# Shaping a minibinder for a DUF892 family protein

How does a small protein grip a surface where greasy side chains sit among charged and polar ones? It must bury the former without stranding the latter away from water or a partner. Our target, a DUF892 family protein from unclassified Nocardioides, poses this problem to an 88-residue minibinder.

Target sequence: MTTTTEIVLAEELQSLHTSYVRAINSAIDSGDDQSARDLGVAHDREKAALVAAHRGRASSRPRWFRRR

Starting binder: MDASEEFLEEFFEAYDVRGSPETALEWLDEAAESGSLPPVLSELYAQFRIFLGFLEDANPDDPANRRYAEQAQDTIEERFERLQEARR

This is the structural model for those sequences.
């Protein structure tokens, strides 16, 4: 059974990513590459905070694919 | 021909079948640092980074995360095609 913590984290990660995709696309459309890069950094920072809040930084990351 | 298309195919192939988000991100950063990143991909760099960031921490056993990742990848590919068209 997926825990409530993992369900909430999945929703928050998806929502966070969606929000930043839209903002970055808008910056690219305006030719503002620096804003797009700053938004990417901001996303990564907020993502790390969400993960830490729900999982702690104990260990392993999910693996989507085999290693090369 | 197009170094940008080759880069994207290798990038998404590593994501889908052989790589990990960490490896793909390291490869992307190395290309950017060495000046090997094609210009159109420099404009999409932030999109690649946040997509890889999502993959690093999203639980792949959750079908909603899998569906979302597929949608996000399609969005990046669509965006790439539009930027590449504009540069012709």
């Amino acid at each position: 059974m997926t825990t409530t913590t993992e369900i909430v984290l999945a929703e928050e990660l998806q929502s966070l990513h969606t929000s930043y995709v839209r903002a970055i696309n808008s910056a690219i459309d305006s030719g503002d590459d620096q804003s797009a890069r700053d938004l990417g950094v901001a996303h990564d920072r907020e993502k790390a905070a969400l993960v830490a809040a729900h999982r702690g930084r104990a260990s392993s990351r999910p693996r989507w694919f085999r290693r090369r | 021909m197009d170094a940008s298309e080759e880069f994207l195919e290798e990038f998404f192939e590593a994501y889908d079948v052989r790589g990990s988000p960490e490896t793909a991100l390291e490869w992307l950063d190395e290309a950017a640092e060495s000046g090997s990143l094609p210009p159109v991909l420099s404009e999409l760099y932030a999109q690649f980074r946040i997509f890889l960031g999502f993959l690093e921490d999203a639980n792949p056993d959750d079908p909603a995360n899998r569906r979302y990742a597929e949608q996000a990848q399609d969005t990046i590919e669509e965006r790439f095609e539009r930027l590449q068209e504009a540069r012709r």

All structures and binding outcomes here come from computation, not measurement. Each trial changes the best binder so far, called the parent sequence.

## E22Y, D57Y and Y68H

Does changing E to Y at position 22, D to Y at 57 and Y to H at 68 strengthen binding? No, predicted binding gets far weaker. In the parent sequence, D57 pairs with target K47, and Y68 hydrogen-bonds to target Q14, H17 and T18. Disturbing either could matter, but the variant cannot be placed reliably.

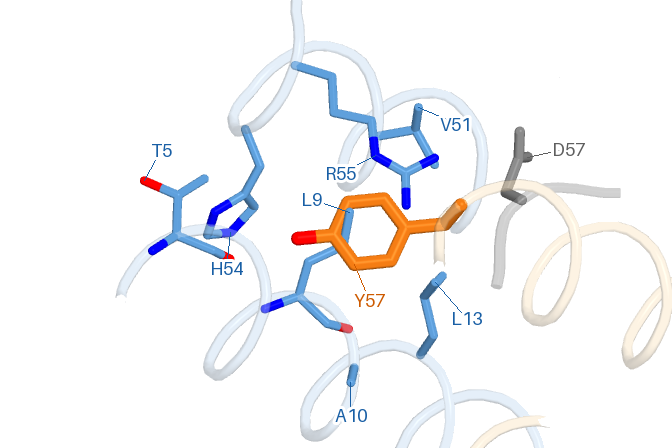
D to Y at 57, overlaid on the parent pose near target V51 and R55, with the old side chain gray, the new orange and the target blue. In every panel, a dashed line is a polar contact in that particular model; only those that persist from model to model count as bonds in the text.

## S42D, E56S and R66E

What follows from S to D at position 42, E to S at 56 and R to E at 66? Modelled binding becomes much weaker, with no dependable pose. Serine cannot reproduce E56's salt bridges to target K47 and R61, though the other changes may contribute.

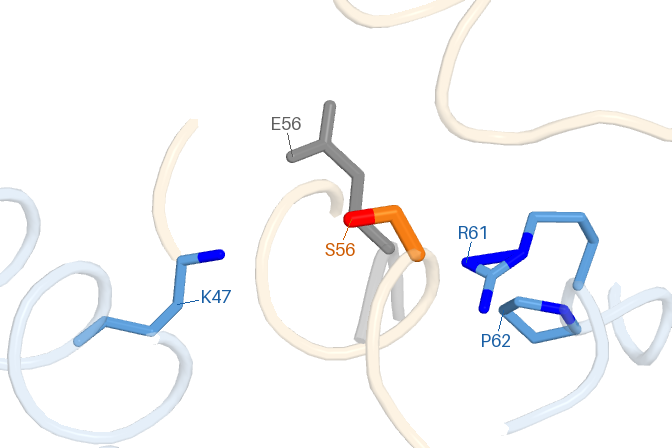
E to S at 56, beside target K47 and R61.

## V17M, E43H and Y68E

Is binding preserved, improved or reduced after V to M at position 17, E to H at 43 and Y to E at 68? Sharply reduced, the model predicts, and the pose is uncertain. Of the original residues, only Y68 makes substantial contact, so losing its ring against target Q14 and H17 is a plausible cause.

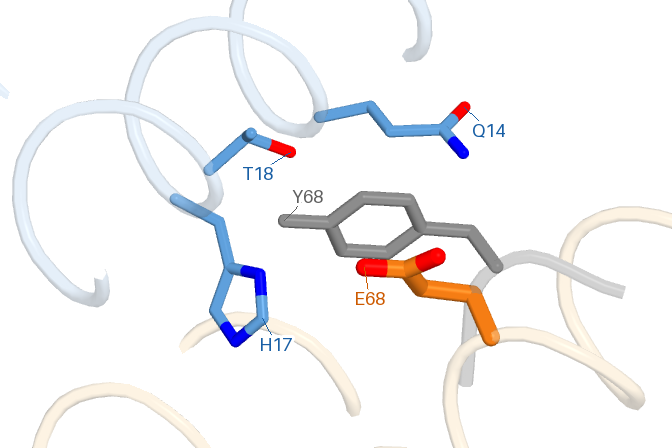
Y to E at 68, with target Q14, H17 and T18.

## G19Y, Q47G and F54N

Which way, if any, does binding move with G to Y at position 19, Q to G at 47 and F to N at 54? Steeply downward in the prediction, with no settled pose. Binder Q47 rests on target V21 and I24, and F54 on target L13, Q14 and H17. Smaller replacements probably leave these surfaces uncovered.

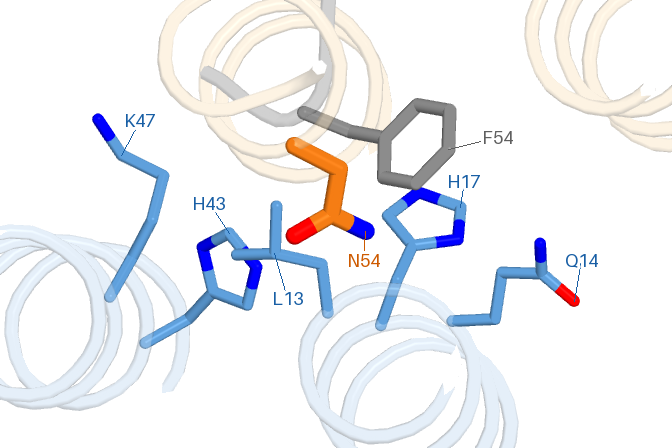
F to N at 54, overlaid on the parent pose near target L13, Q14 and H17.

## L25R, A32F and Q47L

So if I introduce L to R at position 25, A to F at 32 and Q to L at 47, does binding go down? No, predicted binding goes up. Two previously idle positions engage: R25 pairs with target D44, and F32 leans on target R37. Binder L47 gives up a hydrogen bond to target N25 but stays against V21 and I24, nonpolar neighbours that should suit leucine. Credit cannot be divided, and all three changes enter the parent sequence.

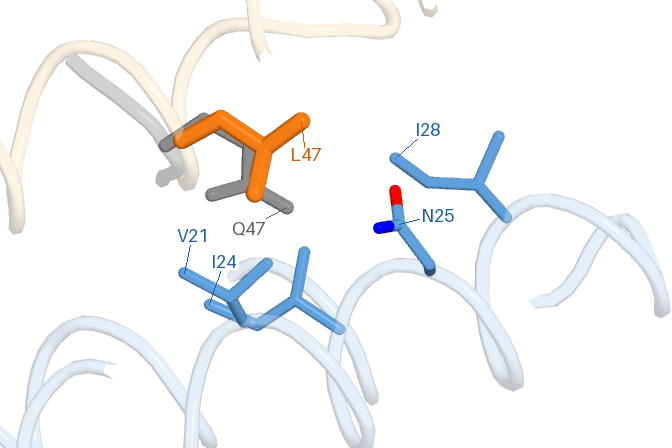
Q to L at 47, with target V21, I24 and N25.

## P21I, P60Y and N65M

Consider P to I at position 21, P to Y at 60 and N to M at 65: better binder, worse or equivalent? Far worse, as modelled. The binder shifts, and none of the new residues holds a steady contact. Losing P60's fit against target P62 and W64, or N65's hydrogen bond to target Q14, may be responsible.

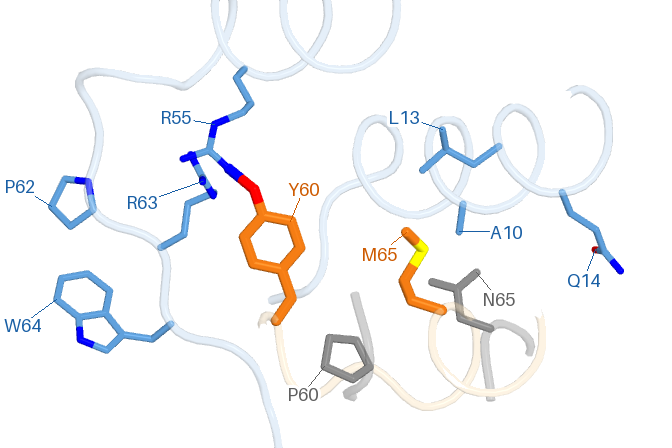
N to M at 65 and P to Y at 60, near target Q14, P62 and W64.

## I50T and L55A

Does changing I to T at position 50 and L to A at 55 strengthen binding? No, computed binding weakens greatly. Binder I50 nestles among target H17, Y20, V21, I24, G40 and H43; in the shifted pose, threonine reaches only H43. Binder A55 still touches target W64 but lacks L55's backbone hydrogen bond to it. Either loss could contribute.

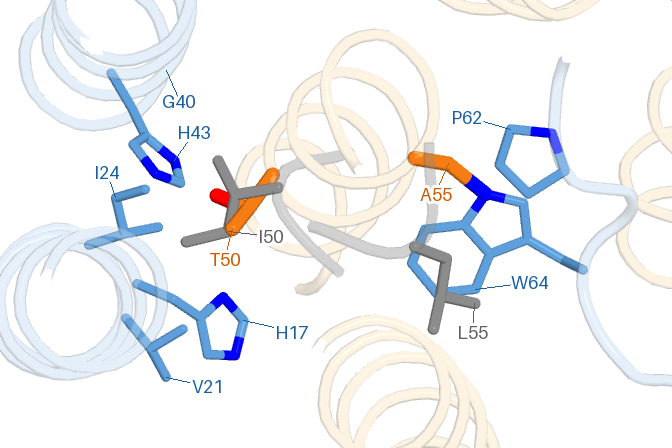
I to T at 50 and L to A at 55, near target H43 and W64.

## R49K and F54V

What consequence do R to K at position 49 and F to V at 54 have? Predicted binding becomes far weaker, and no trustworthy pose emerges. Lysine keeps the charge that pairs R49 with target D44, and valine stays nonpolar for target L13, so shape and reach apparently matter too.

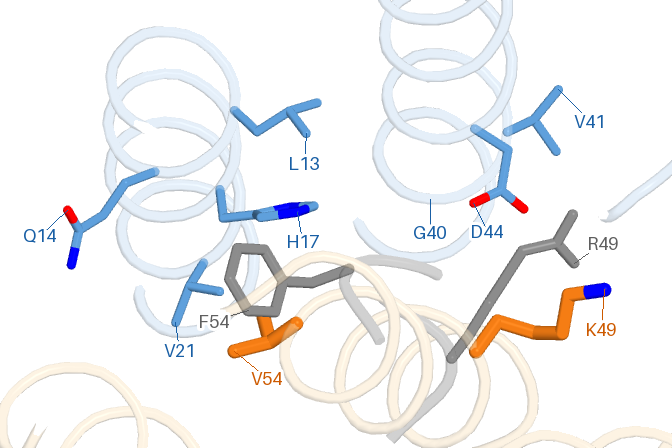
F to V at 54 and R to K at 49, near target L13, H17 and D44.

## P21N and R66P

Is binding preserved, improved or reduced following P to N at position 21 and R to P at 66? Greatly reduced in the model, leaving the pose unresolved. Binder R66 lies against target W64 and hydrogen-bonds to its backbone. Proline cannot donate that bond and may distort the binder's fourth helix.

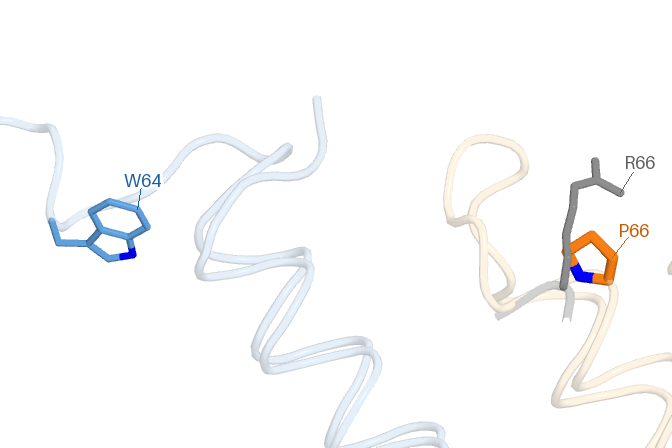
R to P at 66, beside target W64.

## G19E and I50T

In what direction, if any, do G to E at position 19 and I to T at 50 move binding? None; predicted binding roughly stays put. Binder T50 retains only target I24 and H43, while E19 trades a backbone hydrogen bond to target R63 for packing against target F65 and R66. Perhaps E19 compensates, or perhaps A55 drives the earlier drop involving T50. The parent sequence stands.

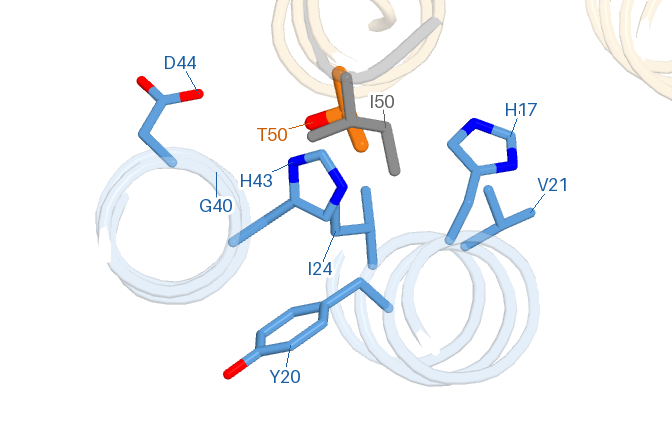
I to T at 50, among target H17, V21, I24 and H43.

## E43Y, A58K and Y68E

So if I introduce E to Y at position 43, A to K at 58 and Y to E at 68, does binding go down? Yes, modelled binding drops steeply, without a credible pose. Glutamate again removes the ring lying on target Q14 and H17, and lysine may crowd target W64 where A58 fits.

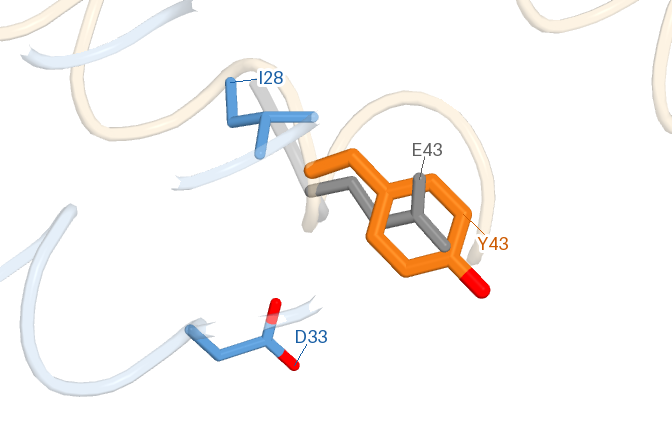
E to Y at 43, overlaid on the parent pose near target I28 and D33.

## A58V, R66H and Y68F

Take A to V at position 58, R to H at 66 and Y to F at 68: better, worse or equivalent? A much worse binder, by prediction. All three positions still touch the target, but F68 loses the hydrogen bonds to target Q14, H17 and T18, and H66 the one to target W64. Packing alone seems insufficient here.

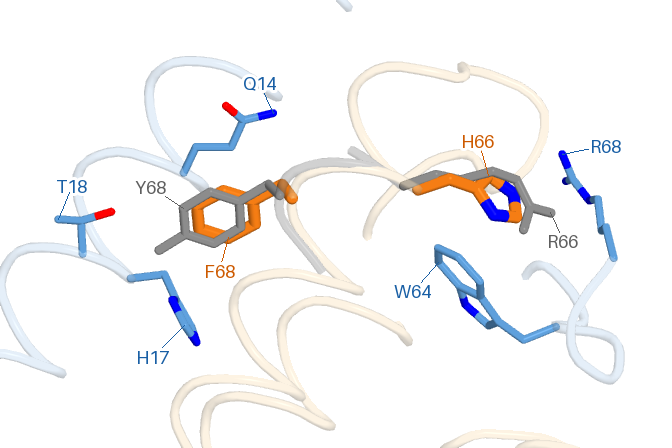
Y to F at 68 and R to H at 66, near target Q14, H17, T18 and W64.

## R66W and Y68N

Does changing R to W at position 66 and Y to N at 68 strengthen binding? No, it is predicted to weaken. The pose moves, W66 loses hold of target W64, and N68 keeps only a hydrogen bond to target Q14. Asparagine is polar but probably too short to stand in for tyrosine.

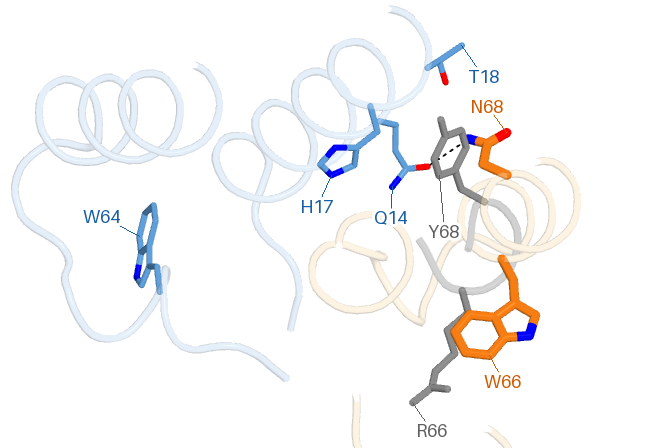
Y to N at 68 and R to W at 66, near target Q14 and W64.

## F51Y and D62I

What happens to binding with F to Y at position 51 and D to I at 62? Computed binding becomes stronger. Position 51 only grazes target H17 either way. Binder D62 merely brushes target A10, whereas I62 settles against both E6 and A10. Adding nonpolar surface and removing a negative charge near a glutamate may explain the gain, though neither change is tested alone. Both join the parent sequence.

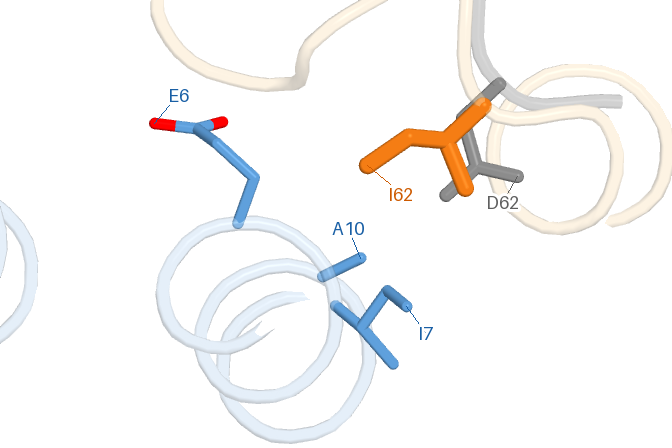
D to I at 62, with target E6, I7 and A10.

## G53S and E77R

Is binding preserved, improved or reduced after G to S at position 53 and E to R at 77? Roughly preserved, the model predicts. Where glycine hardly meets target K47, S53 hydrogen-bonds to both D44 and K47; position 77 remains disengaged. The contacts do not explain why nothing is gained, and neither change is kept.

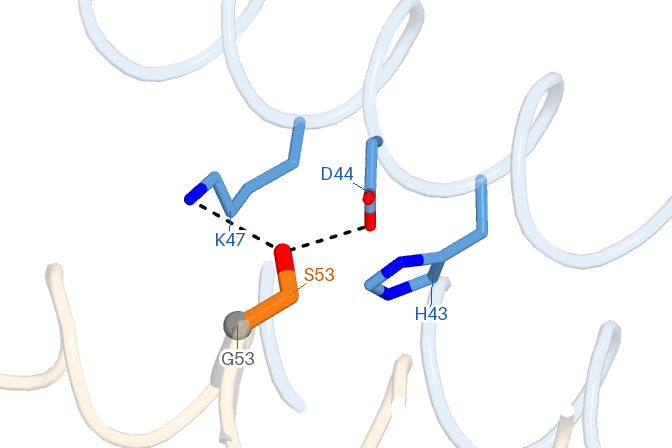
G to S at 53, beside target D44 and K47.

## I50L, G53Y and E56D

Which way, if any, does binding move with I to L at position 50, G to Y at 53 and E to D at 56? Far downward in the prediction, with no reliable placement. Leucine may fit I50's pocket poorly, or tyrosine may crowd target K47, which G53 and E56 only skim.

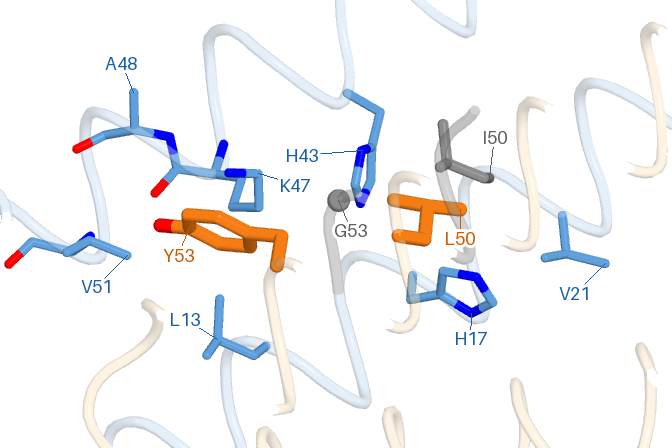
I to L at 50 and G to Y at 53, overlaid on the parent pose near target H17, H43 and K47.

## What this target wants

The best design carries R25, F32, L47, Y51 and I62, and is predicted to bind far better than the start, with a confidently modelled interface.

Final binder: MDASEEFLEEFFEAYDVRGSPETAREWLDEAFESGSLPPVLSELYALFRIYLGFLEDANPDIPANRRYAEQAQDTIEERFERLQEARR

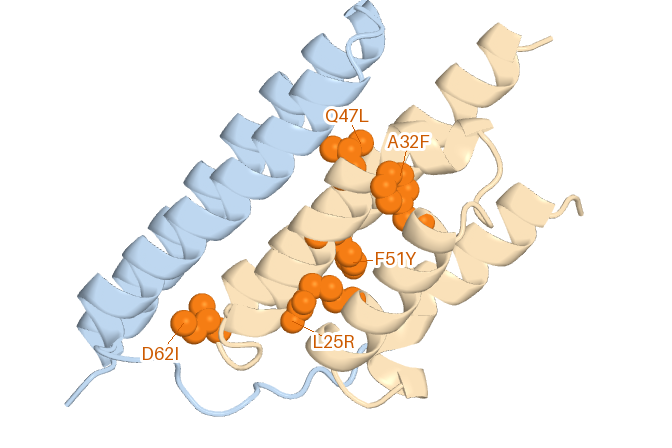
The final complex, with the target pale blue, the binder pale orange and changed side chains as orange spheres.

The predictions favor a nonpolar core on the binder's third helix: L47, I50 and F54 covering target L13, H17, V21 and I24. Hydrophobic F32 and I62 extend the contact to target R37 and A10. Around this core, they favor complementary charges, with binder R49, D57 and R79 meeting target D44, K47 and D29 respectively.

On the fourth helix, Y68 supplies both a ring and a hydroxyl, and N65 a polar partner for target Q14. Binder L55, P60 and R66 cradle target W64.

Because changes always come in groups, the cautions are inferences: avoid replacing Y68 or binder R66, shrinking F54, or disturbing the fit around target W64, and do not assume that extra hydrogen bonds will raise predicted affinity.